Shaping a minibinder for an ABM domain-containing protein

The target, an ABM domain-containing protein from Porphyromonadaceae: MIRINVALRVKLENKEKLIEVLRELAVKSRQENGCIGYDIFSNMMEPDRLEIIETWANADVLETHRNTEHFIRLVPQMIALSEEKTTDKFTYEVI

The starting binder, an 88-residue miniprotein: ELEEELEEFLEELEEELEEFLEDDDSYEYAFFKVSKELFELLKRIFSGERYINFKGKKLVLEFNYQEIPFGDEVTYVVVIKVRVVEDQ

Co-folded model of the target and the binder:
């Protein structure tokens, strides 16, 4: 399994637009084969912080995800609306 | 000014390539928000696919340039798809 944590910082004036982009990205990503979870979080303590927590079955499905129309169209929009992005990737097995 | 931004871009790109090699992925996307001046410079220098040797691996960098409007402003995003060409 692969878990991806994406941390975003956004100017508050752009937060609503960023959430709209992320909502579409999440809805379409959840429909992909091998997507176990794709969740958007707002930070309760830092209103300019958002997180995406993704869970993918394996590397092959993650590679397919990165070639989808919605990834290619929406991720650049996410980047444009964000001030900062940090990504952490974890490969693991359920024991 | 532009020279400093270009140097920062190249340093960030190198860091992304190192992370790519550590992750053992078949490909990765790197995204850069840049000034209009750097965006136009990079478009002149880097278009399409570029082959490089990095840390003993042959890589292909595919450069794409996107202008993303929000309200009265335009954000310039350079999108680089990185993949390993071959390793036998």
């Amino acid at each position: 399994m692969i878990r991806i944590n994406v941390a975003l910082r956004v100017k508050l004036e752009n937060k609503e637009k960023l959430i709209e982009v992320l909502r579409e990205l999440a809805v379409k990503s959840r429909q992909e084969n091998g997507c176990i979870g794709y969740d958007i979080f707002s930070n309760m303590m830092e209103p300019d912080r958002l997180e995406i927590i993704e869970t993918w079955a394996n590397a092959d499905v993650l590679e397919t995800h990165r070639n989808t129309e919605h990834f290619i169209r929406l991720v650049p929009q996410m980047i444009a609306l964000s001030e900062e992005k940090t990504t952490d990737k974890f490969t693991y097995e359920v024991i | 000014e532009l020279e400093e931004e270009l140097e920062e871009f190249l340093e960030e790109l190198e860091e992304e390539l190192e992370e790519f090699l550590e992750d053992d992925d078949s490909y990765e996307y790197a995204f850069f928000k840049v000034s209009k001046e750097l965006f136009e410079l990079l478009k002149r220098i880097f278009s399409g696919e570029r082959y490089i040797n990095f840390k003993g691996k042959k890589l292909v960098l595919e450069f794409n340039y996107q202008e993303i409007p929000f309200g009265d402003e335009v954000t310039y995003v350079v999108v680089i798809k990185v993949r390993v060409v071959e390793d036998q």

The binder lays its strands across a mostly helical site. At one end are the target's polar E63, R66, N67 and K89; further along runs a largely nonpolar patch of target F71, I72, V75, P76, I79, A80 and L81. All structures and binding outcomes here are computed predictions, not measured results. Each step alters the template, the best design so far. Residues are the binder's unless marked as the target's.

1. Q: Are D23E, F70Y and T75I together likely to harm binding? A: Yes, likely harmful. In the template, helix residue D23 grazes target K89, while strand residues F70 and T75 rest on target A80, with F70 also reaching L81. The variant cannot be placed reliably. Extra bulk near A80 may be at fault, but no substitution is isolated.

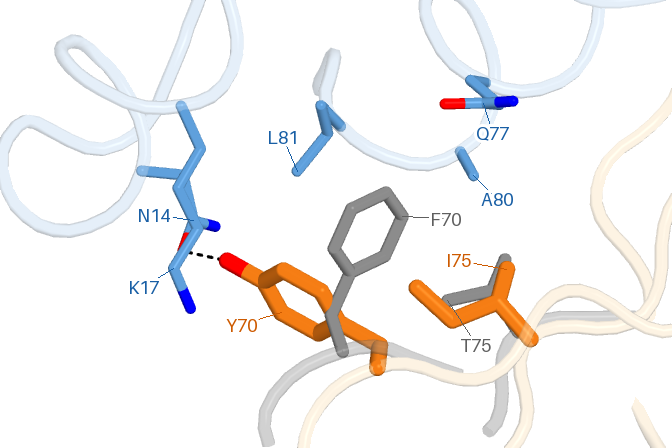
F70Y and T75I near target Q77, A80 and L81, with old side chains gray, new ones orange and target residues blue. Here and below, any dashes link polar atoms that lie close in one sampled model; a bond that most other predictions lack is treated as absent in the text.

2. Q: Does Y29K gain or lose predicted affinity against the template? A: It loses affinity. Y29, on the first strand, lies against target R66 and F71; with lysine, the model finds no dependable pose. A flexible, charged chain is probably a poor replacement for the ring here.

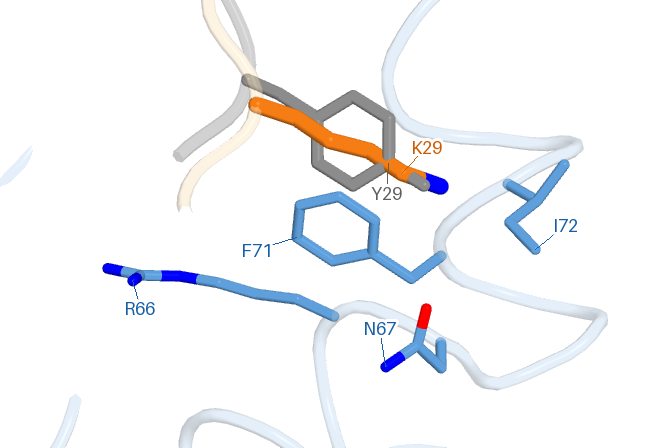
Y29K beside target R66, N67, F71 and I72.

3. Q: Is predicted binding lost with Y27T and F31M? A: No, it's gained, and this becomes the template. Both sit on the first strand. Threonine gives up tyrosine's packing but hydrogen-bonds to target E63 and, through backbone, R66. Methionine keeps target V75, P76 and I79 while releasing F71. Y29 gains a bond to the target R66 backbone, and V79 reaches target P76. Slimmer side chains may let the sheet settle, though credit is shared.

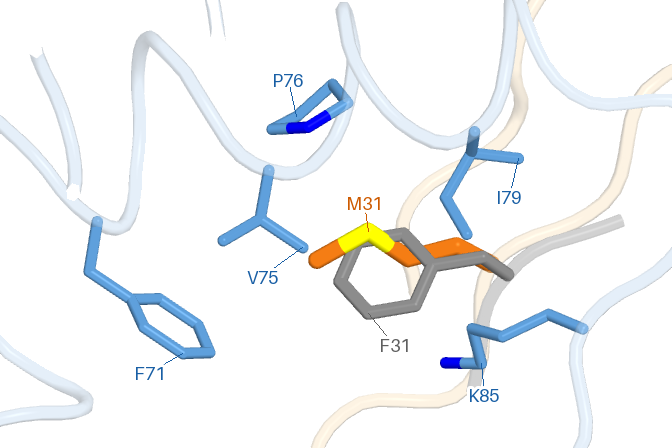
F31M among target F71, V75, P76 and I79.

4. Q: True or false: with Y29V, M31L and Q66Y, the binder is expected to bind less well? A: True. Valine still touches target R66 and F71 but lacks tyrosine's hydrogen-bonding hydroxyl. Leucine trades target P76 for K85, and Y66, on the third strand, adds target I72. S26 also loses its bond to target E63, so lost polar contacts may outweigh the new packing.

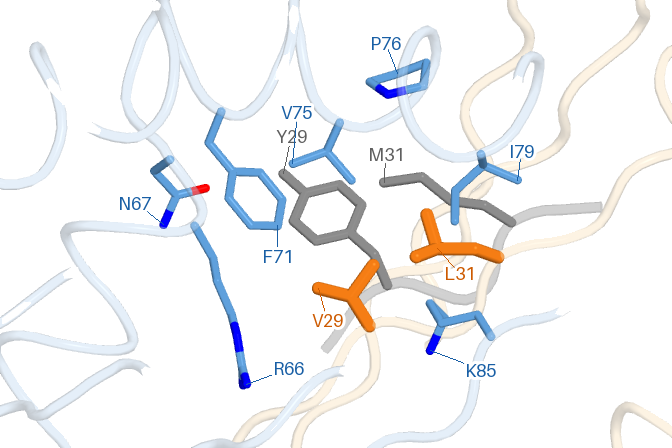
M31L and Y29V near target R66, F71, V75 and I79.

5. Q: Is V77A likely to be harmful? A: Yes, likely very harmful. V77, on the fourth strand, presses against target A80, and with alanine no trustworthy complex emerges. Valine's branched side chain probably fills a necessary space, and it may also steady the strand.

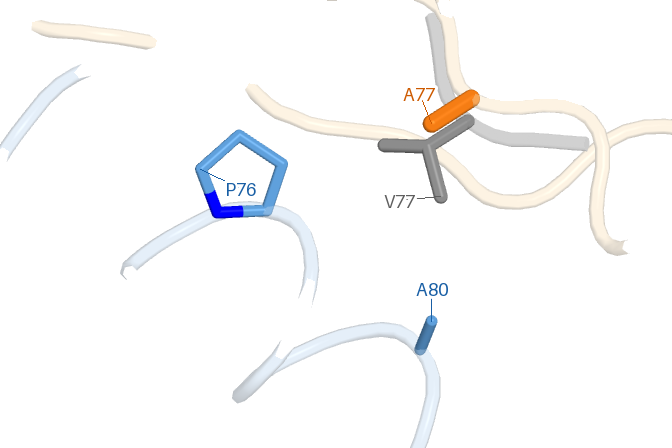
V77A facing target P76 and A80.

6. Q: Do Y29D, K33L and I68F raise or lower predicted affinity? A: They lower it greatly, leaving the pose uncertain. The change removes the Y29 ring, the first-strand lysine that hydrogen-bonds to the target S82 backbone, and the third-strand isoleucine covering target P76, Q77 and A80. Any of these could be responsible.

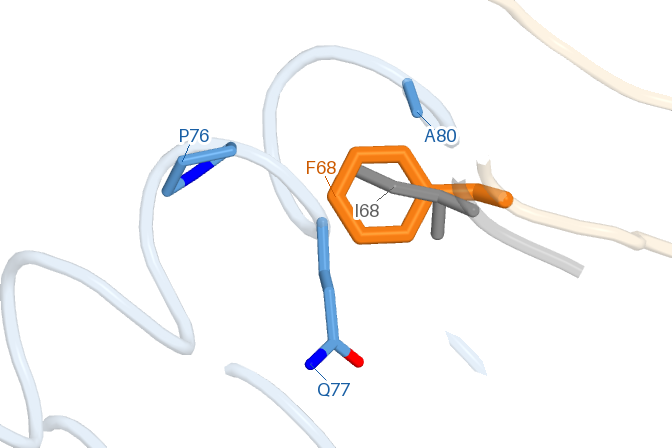
I68F over target P76, Q77 and A80.

7. Q: Does modelled binding decline with M31F, F70V and T75A? A: No, it improves, giving a new template. F31 regains target F71. The smaller V70 retains target A80 and L81, and A75 retains A80. D25 loses its salt bridge to target K89 and nears the like-charged E63, while hydrogen bonds shift around S26 and T27. Compact side chains may suit the surface at target A80, but their contribution is not separated.

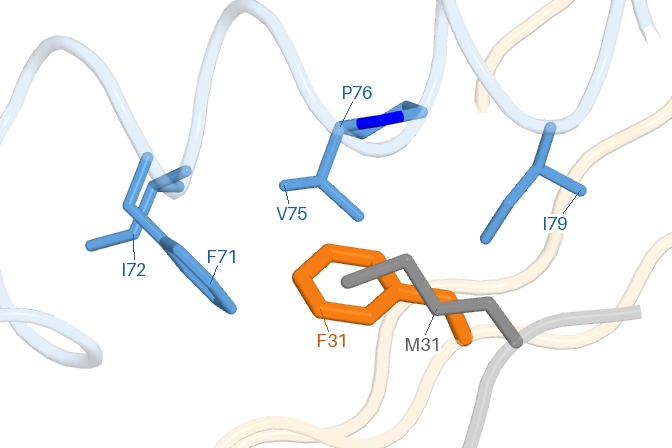
M31F against target F71, V75, P76 and I79.

8. Q: True or false: F31M with K33L is predicted to weaken binding? A: True, by a wide margin. Methionine touches the same target residues as phenylalanine. Leucine, however, only brushes target I79 and cannot make lysine's hydrogen bond to the target S82 backbone. That makes K33L the likelier cause, although it is not tested alone.

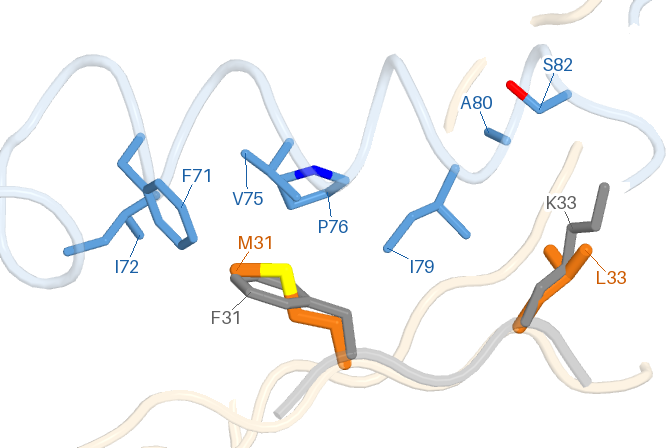
F31M and K33L near target V75, I79, A80 and S82.

9. Q: Is F31N likely to hurt binding? A: No, it is likely beneficial and is carried into the template. Asparagine abandons target F71, V75 and I79, keeping only P76. Meanwhile K33 gains target A80 and V79 gains target P76. Removing the ring may let these neighbours sit closer, so a larger footprint at one position need not mean a better interface.

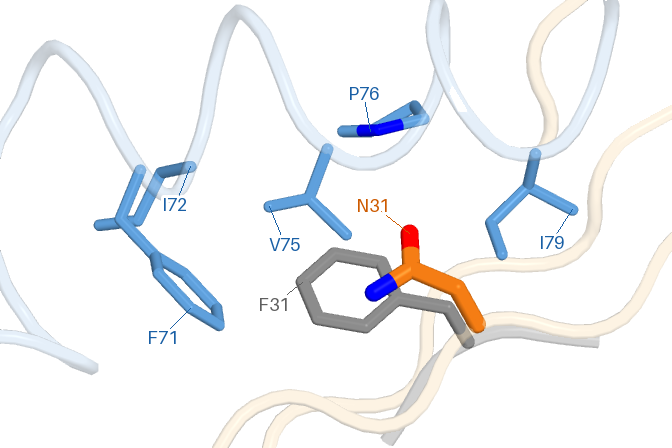
F31N beside target F71, V75, P76 and I79.

10. Q: Does the variant with N31F and E49K gain or lose predicted affinity? A: It loses a great deal. The ring recovers its nonpolar partners and E28 forms a salt bridge with target R66, but T27 loses its backbone bond to target E63. Position 49, on the second strand, has no lasting target contact with either charge. The contacts do not explain so large a drop.

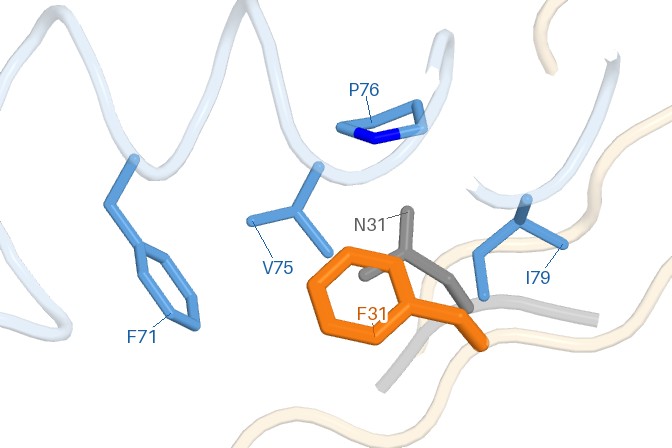
N31F near target F71, V75, P76 and I79.

11. Q: Is predicted binding lost with Y29E and K33N? A: Yes, it falls steeply, and the binder has no reliable placement. In this template Y29 leans on target I72, while K33 lies along target I79 and A80 and bonds to the backbone of A80 and S82. Glutamate puts a charge by a nonpolar surface, and asparagine may be too short to stand in for lysine.

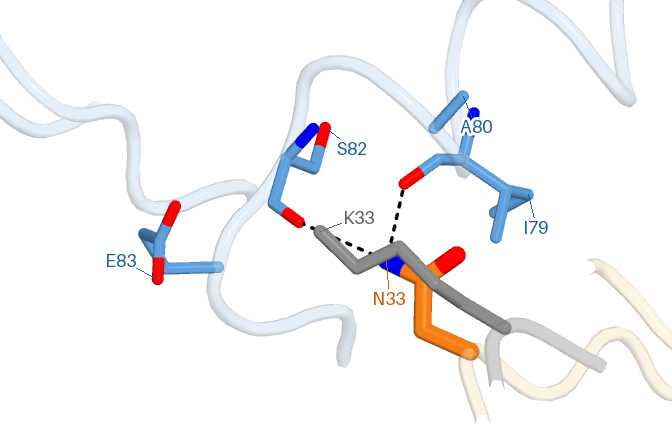
K33N near target I79, A80, S82 and E83.

12. Q: True or false: Q66L is expected to bind less well than the template? A: False; it binds about as well, and the template stays. Glutamine and leucine both meet target P76, suggesting that this contact does not need the amide group.

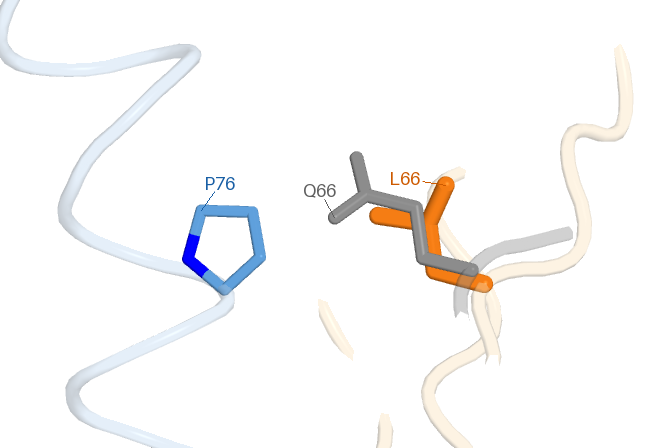
Q66L next to target P76.

13. Q: Are D25L and N31F likely to be harmful? A: No, likely neutral, so the template stands. In the loop, leucine keeps contact with target E63 without aspartate's repelling charge. F31 spreads over the nonpolar patch, but K33 and V77 lose target A80, and V79 loses target P76. The effects may cancel; either way, the ring does not always bring the steep drop of step 10.

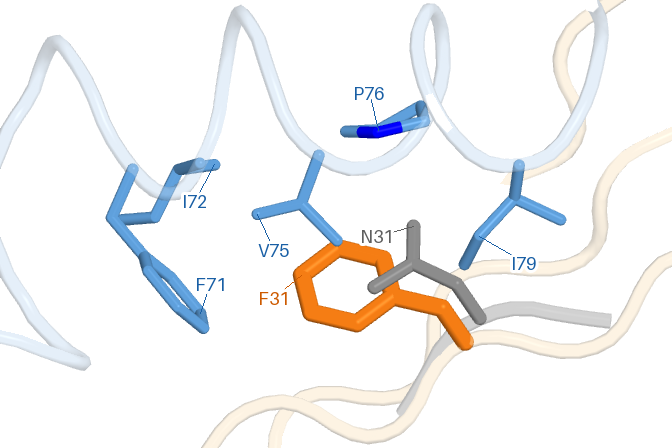
N31F alongside target F71, I72, V75, P76 and I79.

14. Q: Does L41K gain or lose predicted affinity? A: Neither; affinity is about conserved, and the template is unchanged. This second-helix position makes no persistent target contact as leucine or lysine, which probably explains its tolerance.

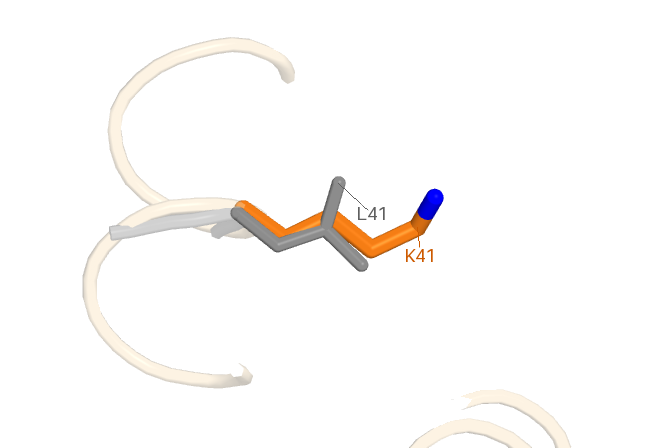
L41K, with no target residue close enough to draw.

15. Q: Is modelled binding lost with D23N, Y29V and A75V? A: Yes, it declines sharply. Neutral asparagine forfeits D23's salt bridge to target K89, although D25 picks one up. V29 touches target F71 instead of I72, V75 still meets target A80, and S26 loses its backbone bond to target E63. The disturbed polar end may matter, but blame cannot be assigned.

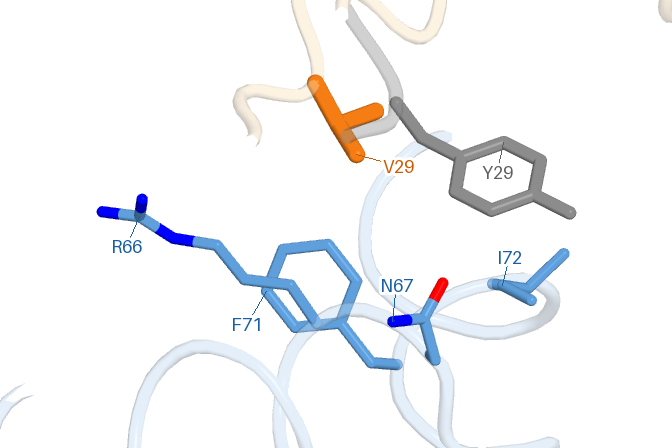
Y29V near target R66, N67, F71 and I72.

16. Q: True or false: with D25L and S26K, the binder is predicted to bind less well? A: False; it does about as well, and the template is kept. Leucine again removes the charge clash with target E63. Lysine preserves the loop's backbone bond to that residue but loses serine's side-chain bond. These may offset each other, or both may matter little.

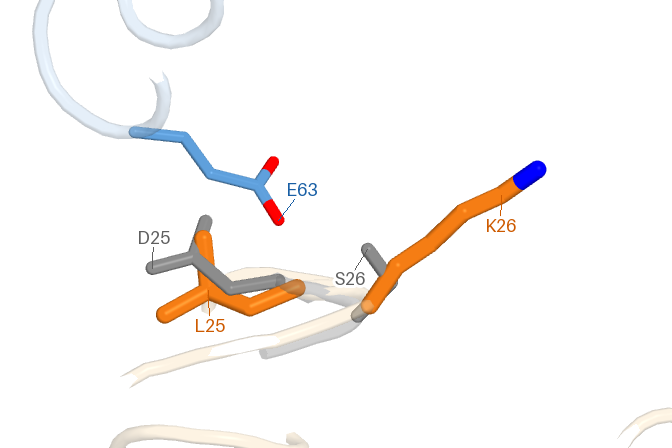
D25L and S26K beside target E63.

17. Q: Are D23E, Y29F and A75W likely to harm binding? A: Yes, likely severely. The binder shifts on the target. E23 loses the salt bridge to target K89, F29 moves onto target F71, V75 and P76, and W75 extends to target N14 and L81. N31 and Q66 form new hydrogen bonds, but D25 and S26 lose contacts with target E63. The bulky tryptophan may push the binder out of register.

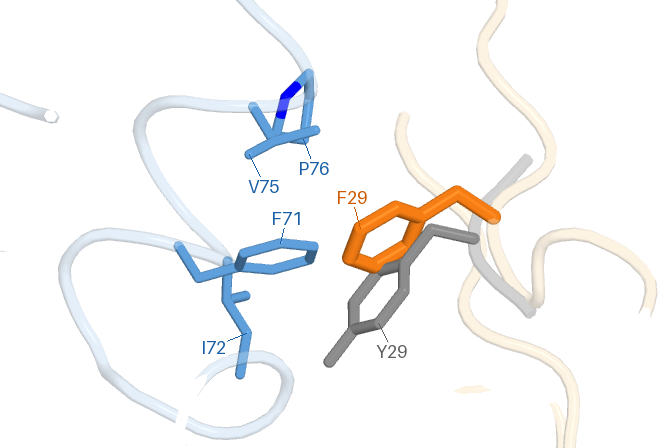
Y29F near target F71, I72, V75 and P76, with the old binder laid onto the new pose.

The best design overall comes from step 9 and carries Y27T, F31N, F70V and T75A. It is predicted to bind far better than the start, with a confidently modelled interface.

Its sequence: ELEEELEEFLEELEEELEEFLEDDDSTEYANFKVSKELFELLKRIFSGERYINFKGKKLVLEFNYQEIPVGDEVAYVVVIKVRVVEDQ

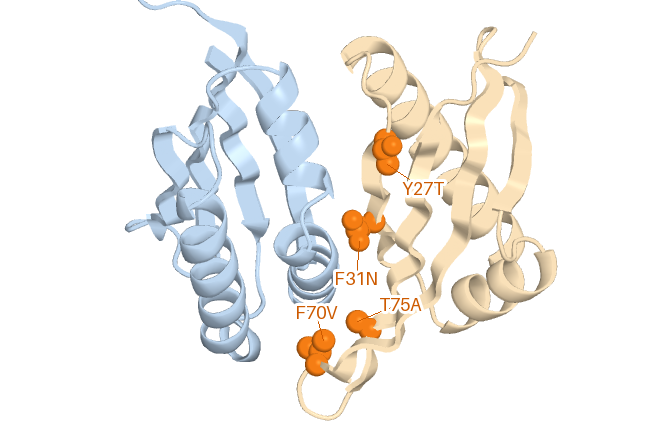
The final complex, with the target pale blue, the binder pale orange and side chains that differ from the start as orange spheres.

The predictions favor a sheet of modestly sized side chains fitted around target P76 and A80. V77 has the clearest support, since trimming it alone is very costly. I68, V70, A75 and V79 complete this nonpolar surface, and position 66 accepts glutamine or leucine. At 31, asparagine beats phenylalanine in the direct comparison, despite touching less.

They also favor tyrosine at 29, beside target I72, and a long lysine at 33 that reaches the target backbone at A80 and S82. Every variant replacing either fares worse, although only Y29K is tested alone. At the polar end, the favored design has S26 and T27 hydrogen-bonding to target E63, T27 also bonding to target N67, and D23 pairing with target K89, while the side chains at 25 and 26 appear adaptable.

The predictions argue against shrinking V77 or putting a charge at 29 and, less directly, against replacing K33 or D23 or adding bulk at 75.